# Nanobody mutations at the AlkB interface

The target was the alpha-ketoglutarate-dependent dioxygenase AlkB from Actinomycetota.

Target sequence: MLAAQGSLLDSATEPTYDPAFGAATRTDLGRGAWLEVVPGWLAGAETLLDRVLEAAPWAAHERWMYDKVVAEPRLSTRGWSDPPDPVLGMAAVLGRRYELDLSAVSANLYRDGRDSVAWHGDTAGRRVATTVVAILVLGAPRRFLLRPRGGGLAHKMTPAHGDLLVMGGTCQRTWEHAVPKCAAAGVRVALMFREPGVF

Starting nanobody, numbered sequentially along the chain: QVQLQESGGGLEQPGGSLRLSCATSGVLSRFLFVGWYRQAPGKQRELVATFLNGKQPIYADFVEGRFTISRDNAKNTVYLQMNGLRPEDTAVYYCHAMKRTSRPFGVVNYWGQGTQVTVSS

Predicted starting complex, target first:
């Protein structure tokens, strides 16, 4: 009796994801861009957060900003070819749903509220007409902002631990996204799935 | 409640070396991050090097292989070996640690008082 209960507790933490995308809601953003949100797509997200924190090849990058070099206020993966289970299985399921190879896996780590990313589109948007960027949120919820290039009201959302956010169509070319600083936040990872060789 | 004490700063010539030490009152393996930041006059504080979960070190790009972070778990001390020093390395160097709290995903940051490193131009 006691041994069986211990085994059940251990097995309850394995990450699982919904291959049917049953909770998906798609929004047409306009300009050929779309957004799909799948709340609770991942169960067992705490276990995956710990695996990604441990396994990812985190680096502290610099970027050119106006007239100076500054440190990026977040950590990012560099050369990640062997992500932990079940990340490659997730990439395969995402690839089937969005009909693209989404096996380029990377991650960003927001250590606390001082980490952020300014308004941008992923660089792929300059070289291809359309693409997909899927983001699995692990850890502390952070504000995610999405605005059209050239002006307009931002969409504001706060994806939770285990939520999936997918930007598609022309989104990386016609829209920008940001994760702003905040006064207090816990650790958050954005696990990203993109087309190989495009980013 | 975690105390961090830096030592080893000073004045050096370009191309020279310094070794910084940070004694911690906590167990090194219990920190999510433990390592070094720096702040030059008029600039924002920036990561130099850190350990994540007591494992492989993470370095800022500007380090370019010149600095090495290391640790002594028995002494709960983290070190920064700084070689090939340049005038742009002039800054206050801070020991930093971060622990996860009991709140979901919560963290707390700890900072030392800093040690001045000056590289003559």
């Amino acid at each position: 009796m006691l041994a069986a209960q211990g085994s059940l507790l251990d097995s309850a933490t394995e990450p699982t994801y919904d291959p049917a995308f049953g909770a998906a809601t798609r929004t047409d953003l306009g300009r050929g861009a779309w957004l799909e949100v799948v709340p609770g797509w991942l169960a067992g997200a705490e276990t995956l957060l710990d695996r990604v924190l441990e396994a990812a090849p985190w680096a502290a990058h610099e970027r050119w900003m106006y007239d100076k070099v500054v440190a990026e206020p977040r950590l990012s993966t560099r050369g990640w070819s062997d992500p932990p289970d079940p990340v490659l299985g997730m990439a395969a399921v995402l690839g089937r749903r969005y009909e693209l190879d989404l096996s380029a896996v990377s991650a960003n780590l927001y250590r606390d509220g001082r980490d952020s990313v300014a308004w941008h589109g992923d660089t792929a948007g300059r070289r291809v007409a359309t693409t997909v960027v899927a983001i699995l949120v692990l850890g502390a919820p952070r504000r995610f902002l999405l605005r059209p290039r050239g002006g307009g009201l931002a969409h504001k959302m706060t994806p939770a631990h285990g939520d999936l956010l997918v930007m598609g169509g022309t989104c990386q070319r016609t829209w920008e996204h940001a994760v702003p600083k905040c006064a207090a936040a816990g650790v958050r990872v954005a696990l990203m799935f993109r087309e190989p060789g495009v980013f | 409640q975690v105390q961090l004490q830096e030592s080893g700063g000073g004045l050096e010539q370009p191309g020279g070396s310094l070794r910084l030490s940070c004694a911690t009152s906590g167990v090194l393996s219990r920190f999510l991050f433990v390592g070094w930041y720096r702040q030059a006059p008029g600039k924002q504080r920036e990561l130099v090097a850190t350990f994540l979960n007591g494992k492989q070190p993470i370095y800022a790009d500007f380090v370019e292989g010149r600095f090495t972070i290391s640790r002594d778990n028995a002494k709960n001390t983290v070190y920064l070996q700084m070689n090939g020093l340049r005038p742009e390395d002039t800054a206050v160097y801070y020991c930093h640690a971060m622990k996860r709290t009991s709140r979901p995903f919560g963290v707390v940051n700890y900072w030392g008082q800093g040690t001045q490193v000056t590289v003559s131009s």

All structures and binding effects described here were predicted rather than measured, and they may be mistaken.

## CDR2 and target W58

Round 1 introduced I58P into CDR2 of the binder. Following this mutation, the target was predicted to be bound far worse than by the starting design, which served as the baseline. Binder I58 had rested against target W58, whereas the proline variant could not be placed reliably on the target. Proline restricts the backbone and lacks an amide hydrogen, so it may have distorted this segment as well as removing a hydrophobic contact. I58 was kept.

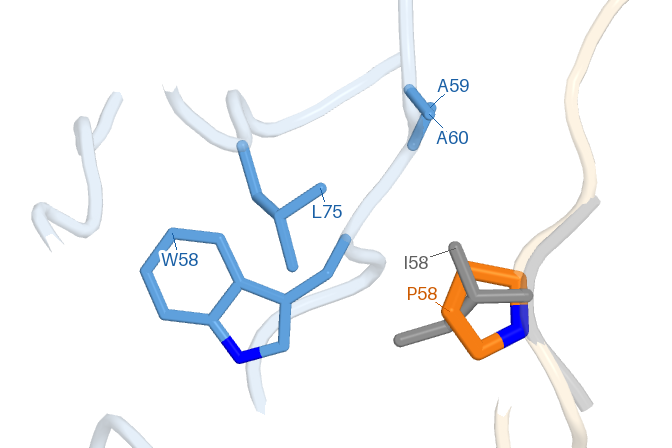
I58P laid onto the earlier design's pose, with the old side chain in gray, the new one in orange, and target W58, A59, A60 and L75 in blue. Only one of the repeated predictions is pictured each time, with dashes for its possible hydrogen bonds; the text counts only contacts that most of the models share.

In round 2, predicted binding after the CDR2 mutation L52S was weaker. The binder's leucine had packed against target W58, while the small, polar serine only grazed target L53 and W58. Binder L32 gained contact with target L53, and binder N53 formed a hydrogen bond to that residue's backbone, but these apparently did not make up for the lost hydrophobic packing. The baseline stayed the same.

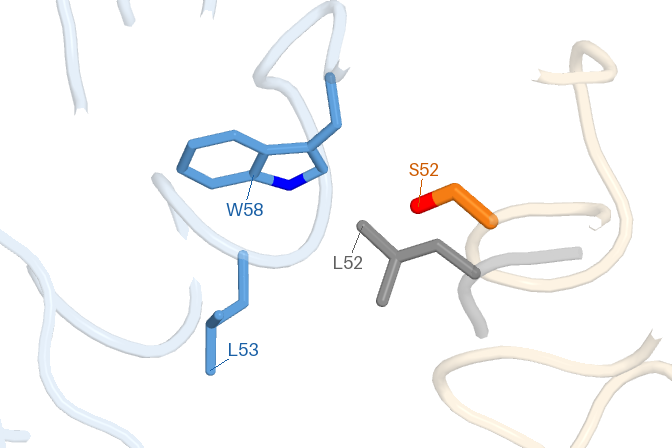
Binder L52S with target L53 and W58.

Round 3 tried L52W, which, per the model, probably impaired recognition of the target. The tryptophan kept the contact with target W58 and spread onto target L53, E54 and A56. Touching more of the surface was therefore no advantage in itself, which suggested that the shape of the side chain mattered here. The mutation was dropped.

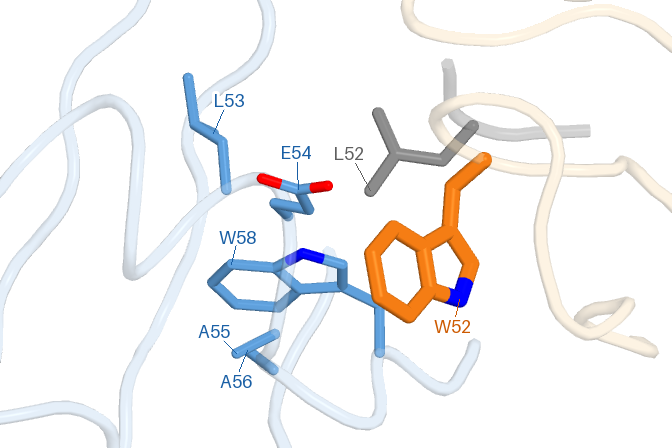
Binder L52W with target L53, E54, A55, A56 and W58.

Round 4 combined I58T in CDR2 with G106N in CDR3. With both in place, the target was expected to be bound less well than by the baseline. Binder T58 still lay against target W58 and also reached target A59, while binder N106, like the glycine before it, only brushed target G186. A more polar side chain at position 58 or a less flexible backbone at 106 could have been responsible, but neither mutation was tested alone. Both were discarded.

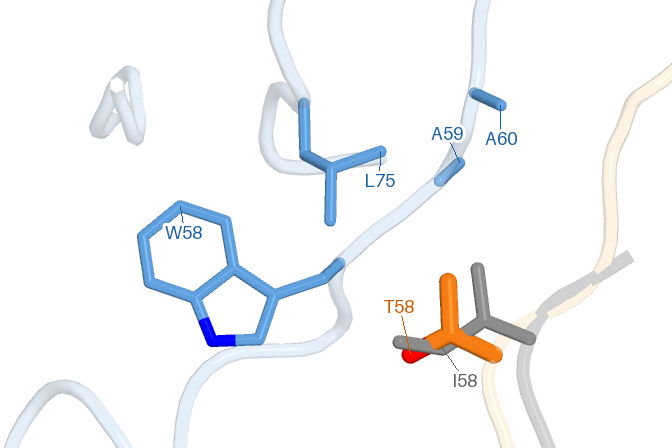
Binder I58T with target W58, A59, A60 and L75.

In round 5, computed binding after L52Y was far weaker. Where leucine had sat against target W58, tyrosine left the binder without a dependable pose. A rigid ring may have fitted this spot poorly, although bulk alone could not be the reason, since the larger tryptophan had done less harm. L52 remained.

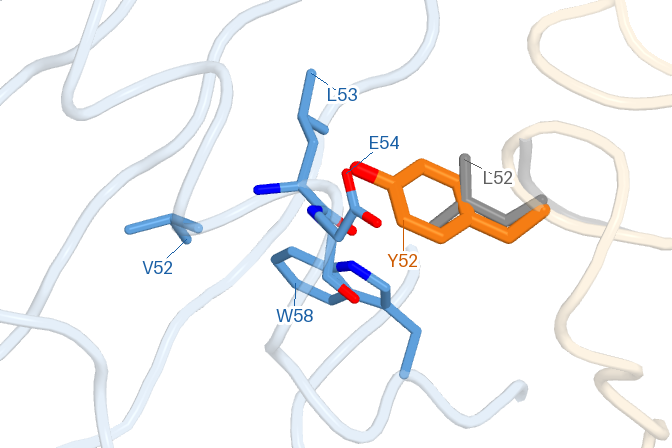
Binder L52Y laid onto the earlier design's pose, with target V52, L53, E54 and W58.

## CDR1 and its neighbouring loops

Round 6 made the CDR1 mutation F31L, and the model indicated that it probably enhanced recognition of the target. Neither phenylalanine nor leucine made lasting contact with the target, so the contacts did not explain the gain. An indirect effect on the shape of the loop was one possibility. The F31L design became the baseline.

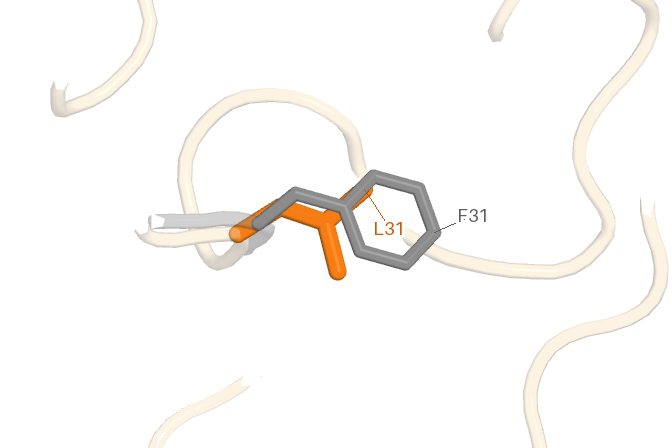
Binder F31L, with no target residue close enough to be drawn.

Round 7 changed the next residue with L32T, after which the target was predicted to be bound worse than by the new baseline. Binder L32 had lightly touched target L53, and the shorter threonine made no steady contact. Binder L52 also lost its packing against target W58, so L32 may have helped to position CDR2. A new salt bridge from binder R100 to target E46 and closer contact between binder V107 and target G186 did not appear to compensate. L32 was retained.

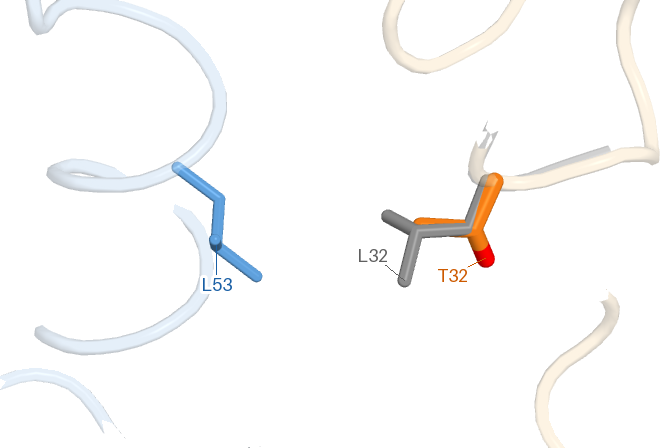
Binder L32T with target L53.

In round 8, modelled binding after L52F in CDR2 was much weaker. In the baseline, the leucine nestled against target L53 and W58, but no convincing arrangement of the complex emerged with phenylalanine. Because this resembled the tyrosine result, the ring seemed a likelier problem than the hydroxyl group. Leucine, which had outperformed serine and all three aromatic residues, stayed in place.

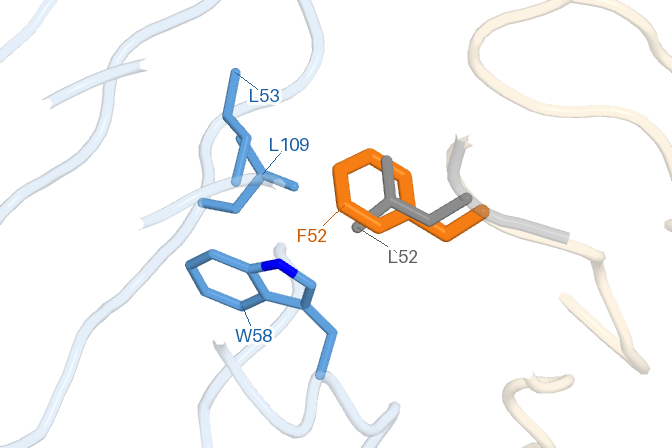
Binder L52F with target L53, W58 and L109.

Round 9 paired F33Y in CDR1 with R100Y in CDR3. According to the model, the pair probably impaired recognition severely. Binder F33 had packed against target L75, L109 and R111, and binder R100 had formed a salt bridge with target D50. The variant had no reliable pose. It added a hydroxyl to a largely nonpolar contact and removed a positive charge that faced an acid, and this round could not separate the two effects. Neither mutation was carried forward.

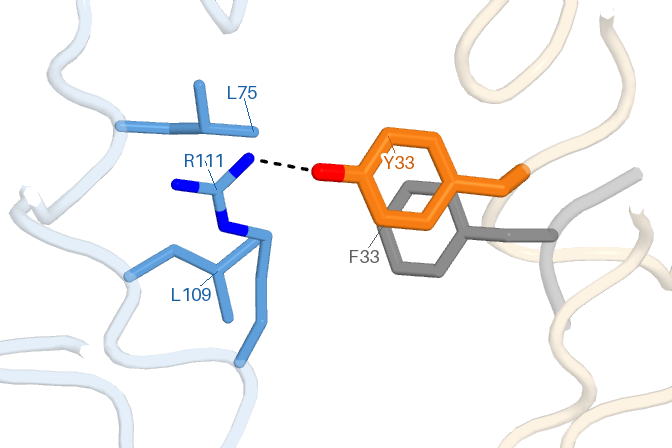
Binder F33Y with target L75, L109 and R111.

Round 10 tested F33Y alone. Following this mutation, the target was expected to be bound far worse than by the baseline. The binder adopted a different pose, in which Y33 lay against target A92 and hydrogen-bonded to its backbone instead of meeting target L75, L109 and R111. The original site plausibly offered the hydroxyl too little room or no polar partner. F33Y was thus enough for a large loss and was rejected, while the effect of R100Y alone remained unknown.

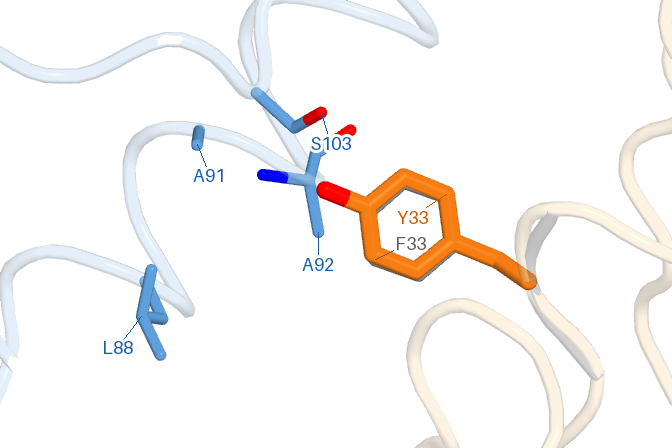
Binder F33Y, with the old binder laid onto the new pose beside target L88, A91, A92 and S103.

## The target helix around E54 and the patch around L75

In round 11, predicted binding after the CDR2 mutation N53R was weaker. The asparagine had only skimmed target L53 and E54, whereas the arginine formed a salt bridge with target D50. Binder R100 already paired with that aspartate, so another arginine may have added too little to repay the cost of ordering a long, charged side chain. N53 was kept.

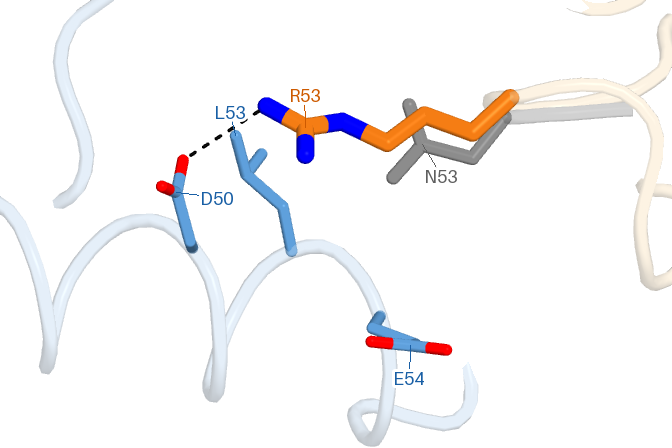
Binder N53R with target D50, L53 and E54.

Round 12 introduced Q56K, also in CDR2, which, per the model, probably improved recognition of the target. The glutamine had made no persistent contact, but the lysine hydrogen-bonded to the backbone of target E54, A55 and A56, where a helix gave way to a loop. Carbonyl oxygens left exposed at the C-terminal end of a helix are good partners for an ammonium group, which likely accounted for the gain. Although binder L52 lost its packing against target W58, Q56K joined F31L in the baseline.

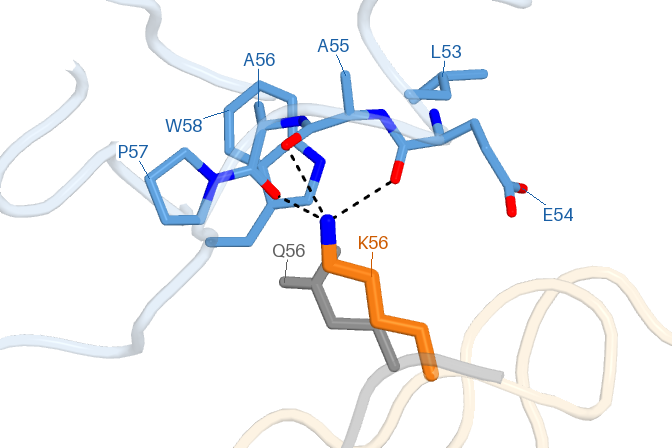
Binder Q56K with target L53, E54, A55, A56, P57 and W58.

Round 13 returned to CDR1 with F33L, following which the target was predicted to be bound less well than by the baseline. Phenylalanine had covered target L75 and R111, while leucine held only R111. Binder K56 also lost its hydrogen bonds to the backbone of target E54 and A55, although binder L52, K55 and I58 gained packing. Together with the tyrosine result, this suggested that the site called for the reach of an aromatic ring without a polar tip. F33 stayed.

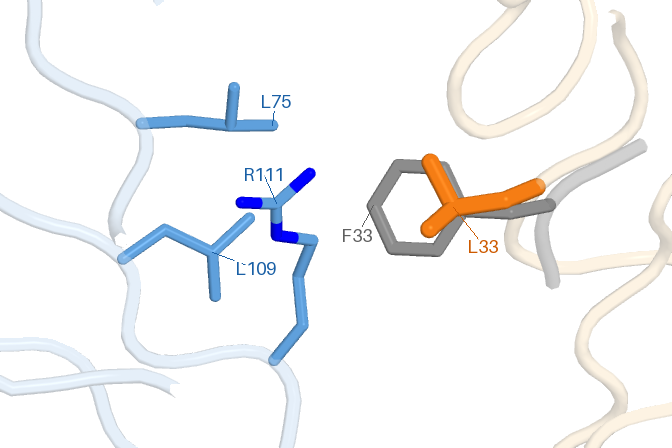
Binder F33L with target L75, L109 and R111.

## CDR3 near target D112, and the edge of CDR2

In round 14, computed binding after the CDR3 mutation V108A was about the same. Neither valine nor alanine engaged the target consistently, which fitted a position where trimming the side chain mattered little. The baseline was left unchanged.

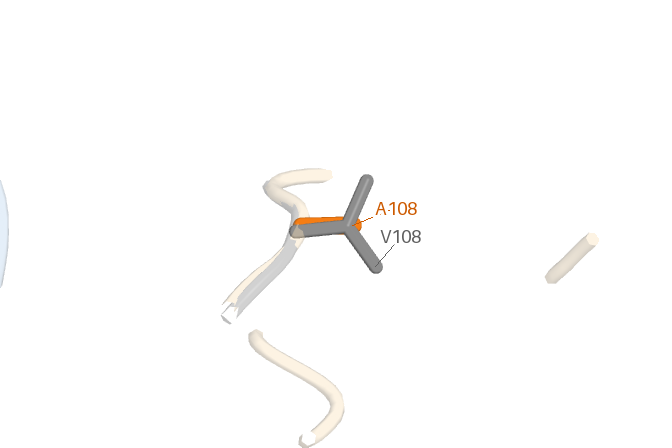
Binder V108A, with no target residue near enough to be shown.

Round 15 made the adjacent mutation V107L, which the model suggested was likely to impair recognition greatly. The valine had been in glancing contact with target R111, D112, A185, G186 and V187, and the leucine variant could not be positioned with confidence. Those light contacts may have marked a confined space with no room for a longer side chain. Valine's β-branching might also have supported the loop's conformation. V107 was retained.

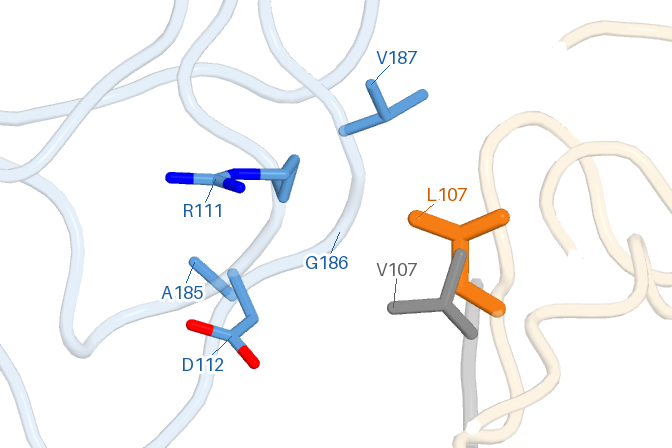
Binder V107L with target R111, D112, A185, G186 and V187.

Round 16 tried N109H in CDR3. After this mutation, the target was expected to be bound far worse than by the baseline. Like asparagine, histidine hydrogen-bonded to target D112, and it also pressed against that residue. Elsewhere, binder R100 gained a salt bridge with target E46, and binder V107 settled against target V187. These contacts did not explain the loss. The mutation was dropped.

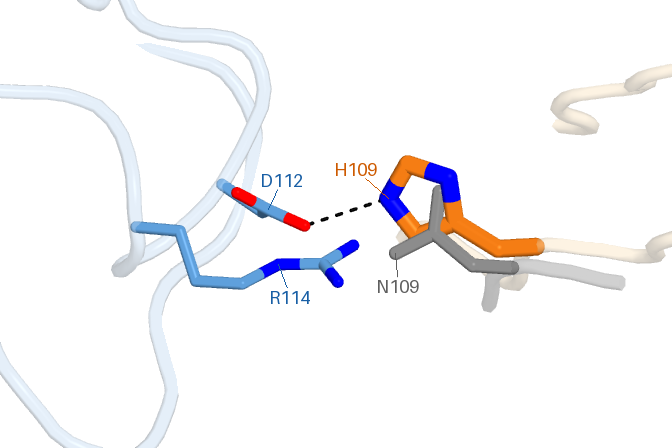
Binder N109H with target D112 and R114.

Round 17 combined P57E in CDR2 with V108A in CDR3, and predicted binding after the pair was stronger. Neither binder position had steady contact with the target before or after. Binder K56, however, gained packing against target E54 and W58, and binder I58 against target L75. The hydrogen bond from K56 to the backbone of target A55 was lost, as was the salt bridge from binder R100 to target D50.

Since V108A alone had made little difference, the gain probably came from P57E or from the two together. Replacing the proline may have let its neighbours settle more closely onto the target. Both mutations were carried forward.

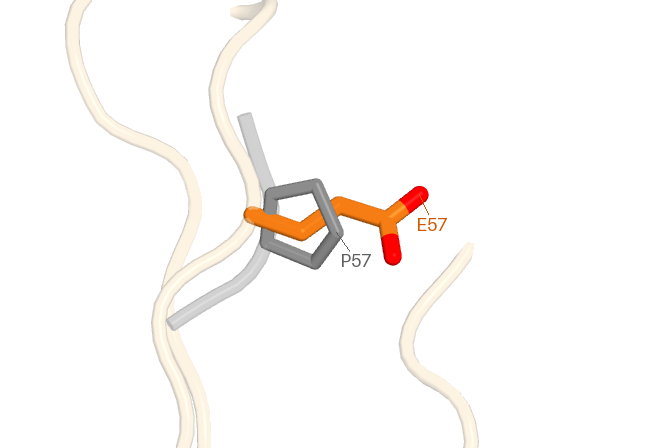
Binder P57E, with no target residue close enough to be drawn.

## The whole interface

The best design overall carried F31L, Q56K, P57E and V108A. It was predicted to bind far better than the starting nanobody, and its interface was modelled with confidence.

Final sequence: QVQLQESGGGLEQPGGSLRLSCATSGVLSRLLFVGWYRQAPGKQRELVATFLNGKKEIYADFVEGRFTISRDNAKNTVYLQMNGLRPEDTAVYYCHAMKRTSRPFGVANYWGQGTQVTVSS

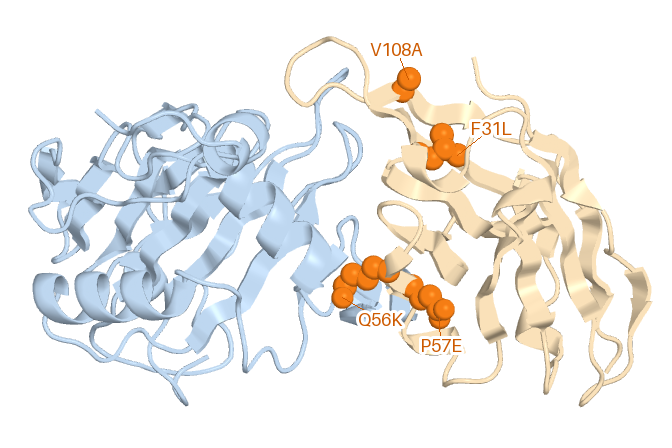
The whole final complex, with the target in pale blue, the binder in pale orange, and the side chains that differ from the start as orange spheres.

Much of this interface rested on binder residues that were never mutated, so their preferences went untested. F105 lay against target L49, G139, A140 and H161 and made a backbone hydrogen bond with target V187. Binder Y59 and D61 paired with the backbone of target A60, which binder L47 also touched, and D61 further engaged target H61 and formed a salt bridge with target R78. Binder Y37 hydrogen-bonded to target R111, while binder M98 rested on target R111 and D112.

Among the binder positions tested, the predictions favored nonpolar side chains of particular shapes: phenylalanine at 33 against target L75 and R111, leucine at 52 beside target L53, and isoleucine at 58 against target W58 and L75. They also favored lysine at 56 for the backbone at the end of the target helix, asparagine at 109 for target D112, and keeping the binder's L32, N53 and V107. Away from direct contact, they preferred leucine at 31, and glutamate at 57 together with alanine at 108.

The predictions weighed most heavily against proline at 58, tyrosine at 33, phenylalanine or tyrosine at 52, leucine at 107 and histidine at 109, and less heavily against serine or tryptophan at 52, threonine at 32, leucine at 33 and arginine at 53. Overall, they favored preserving the side chains that already fitted the target and making changes at nearby positions that had no steady contact with it.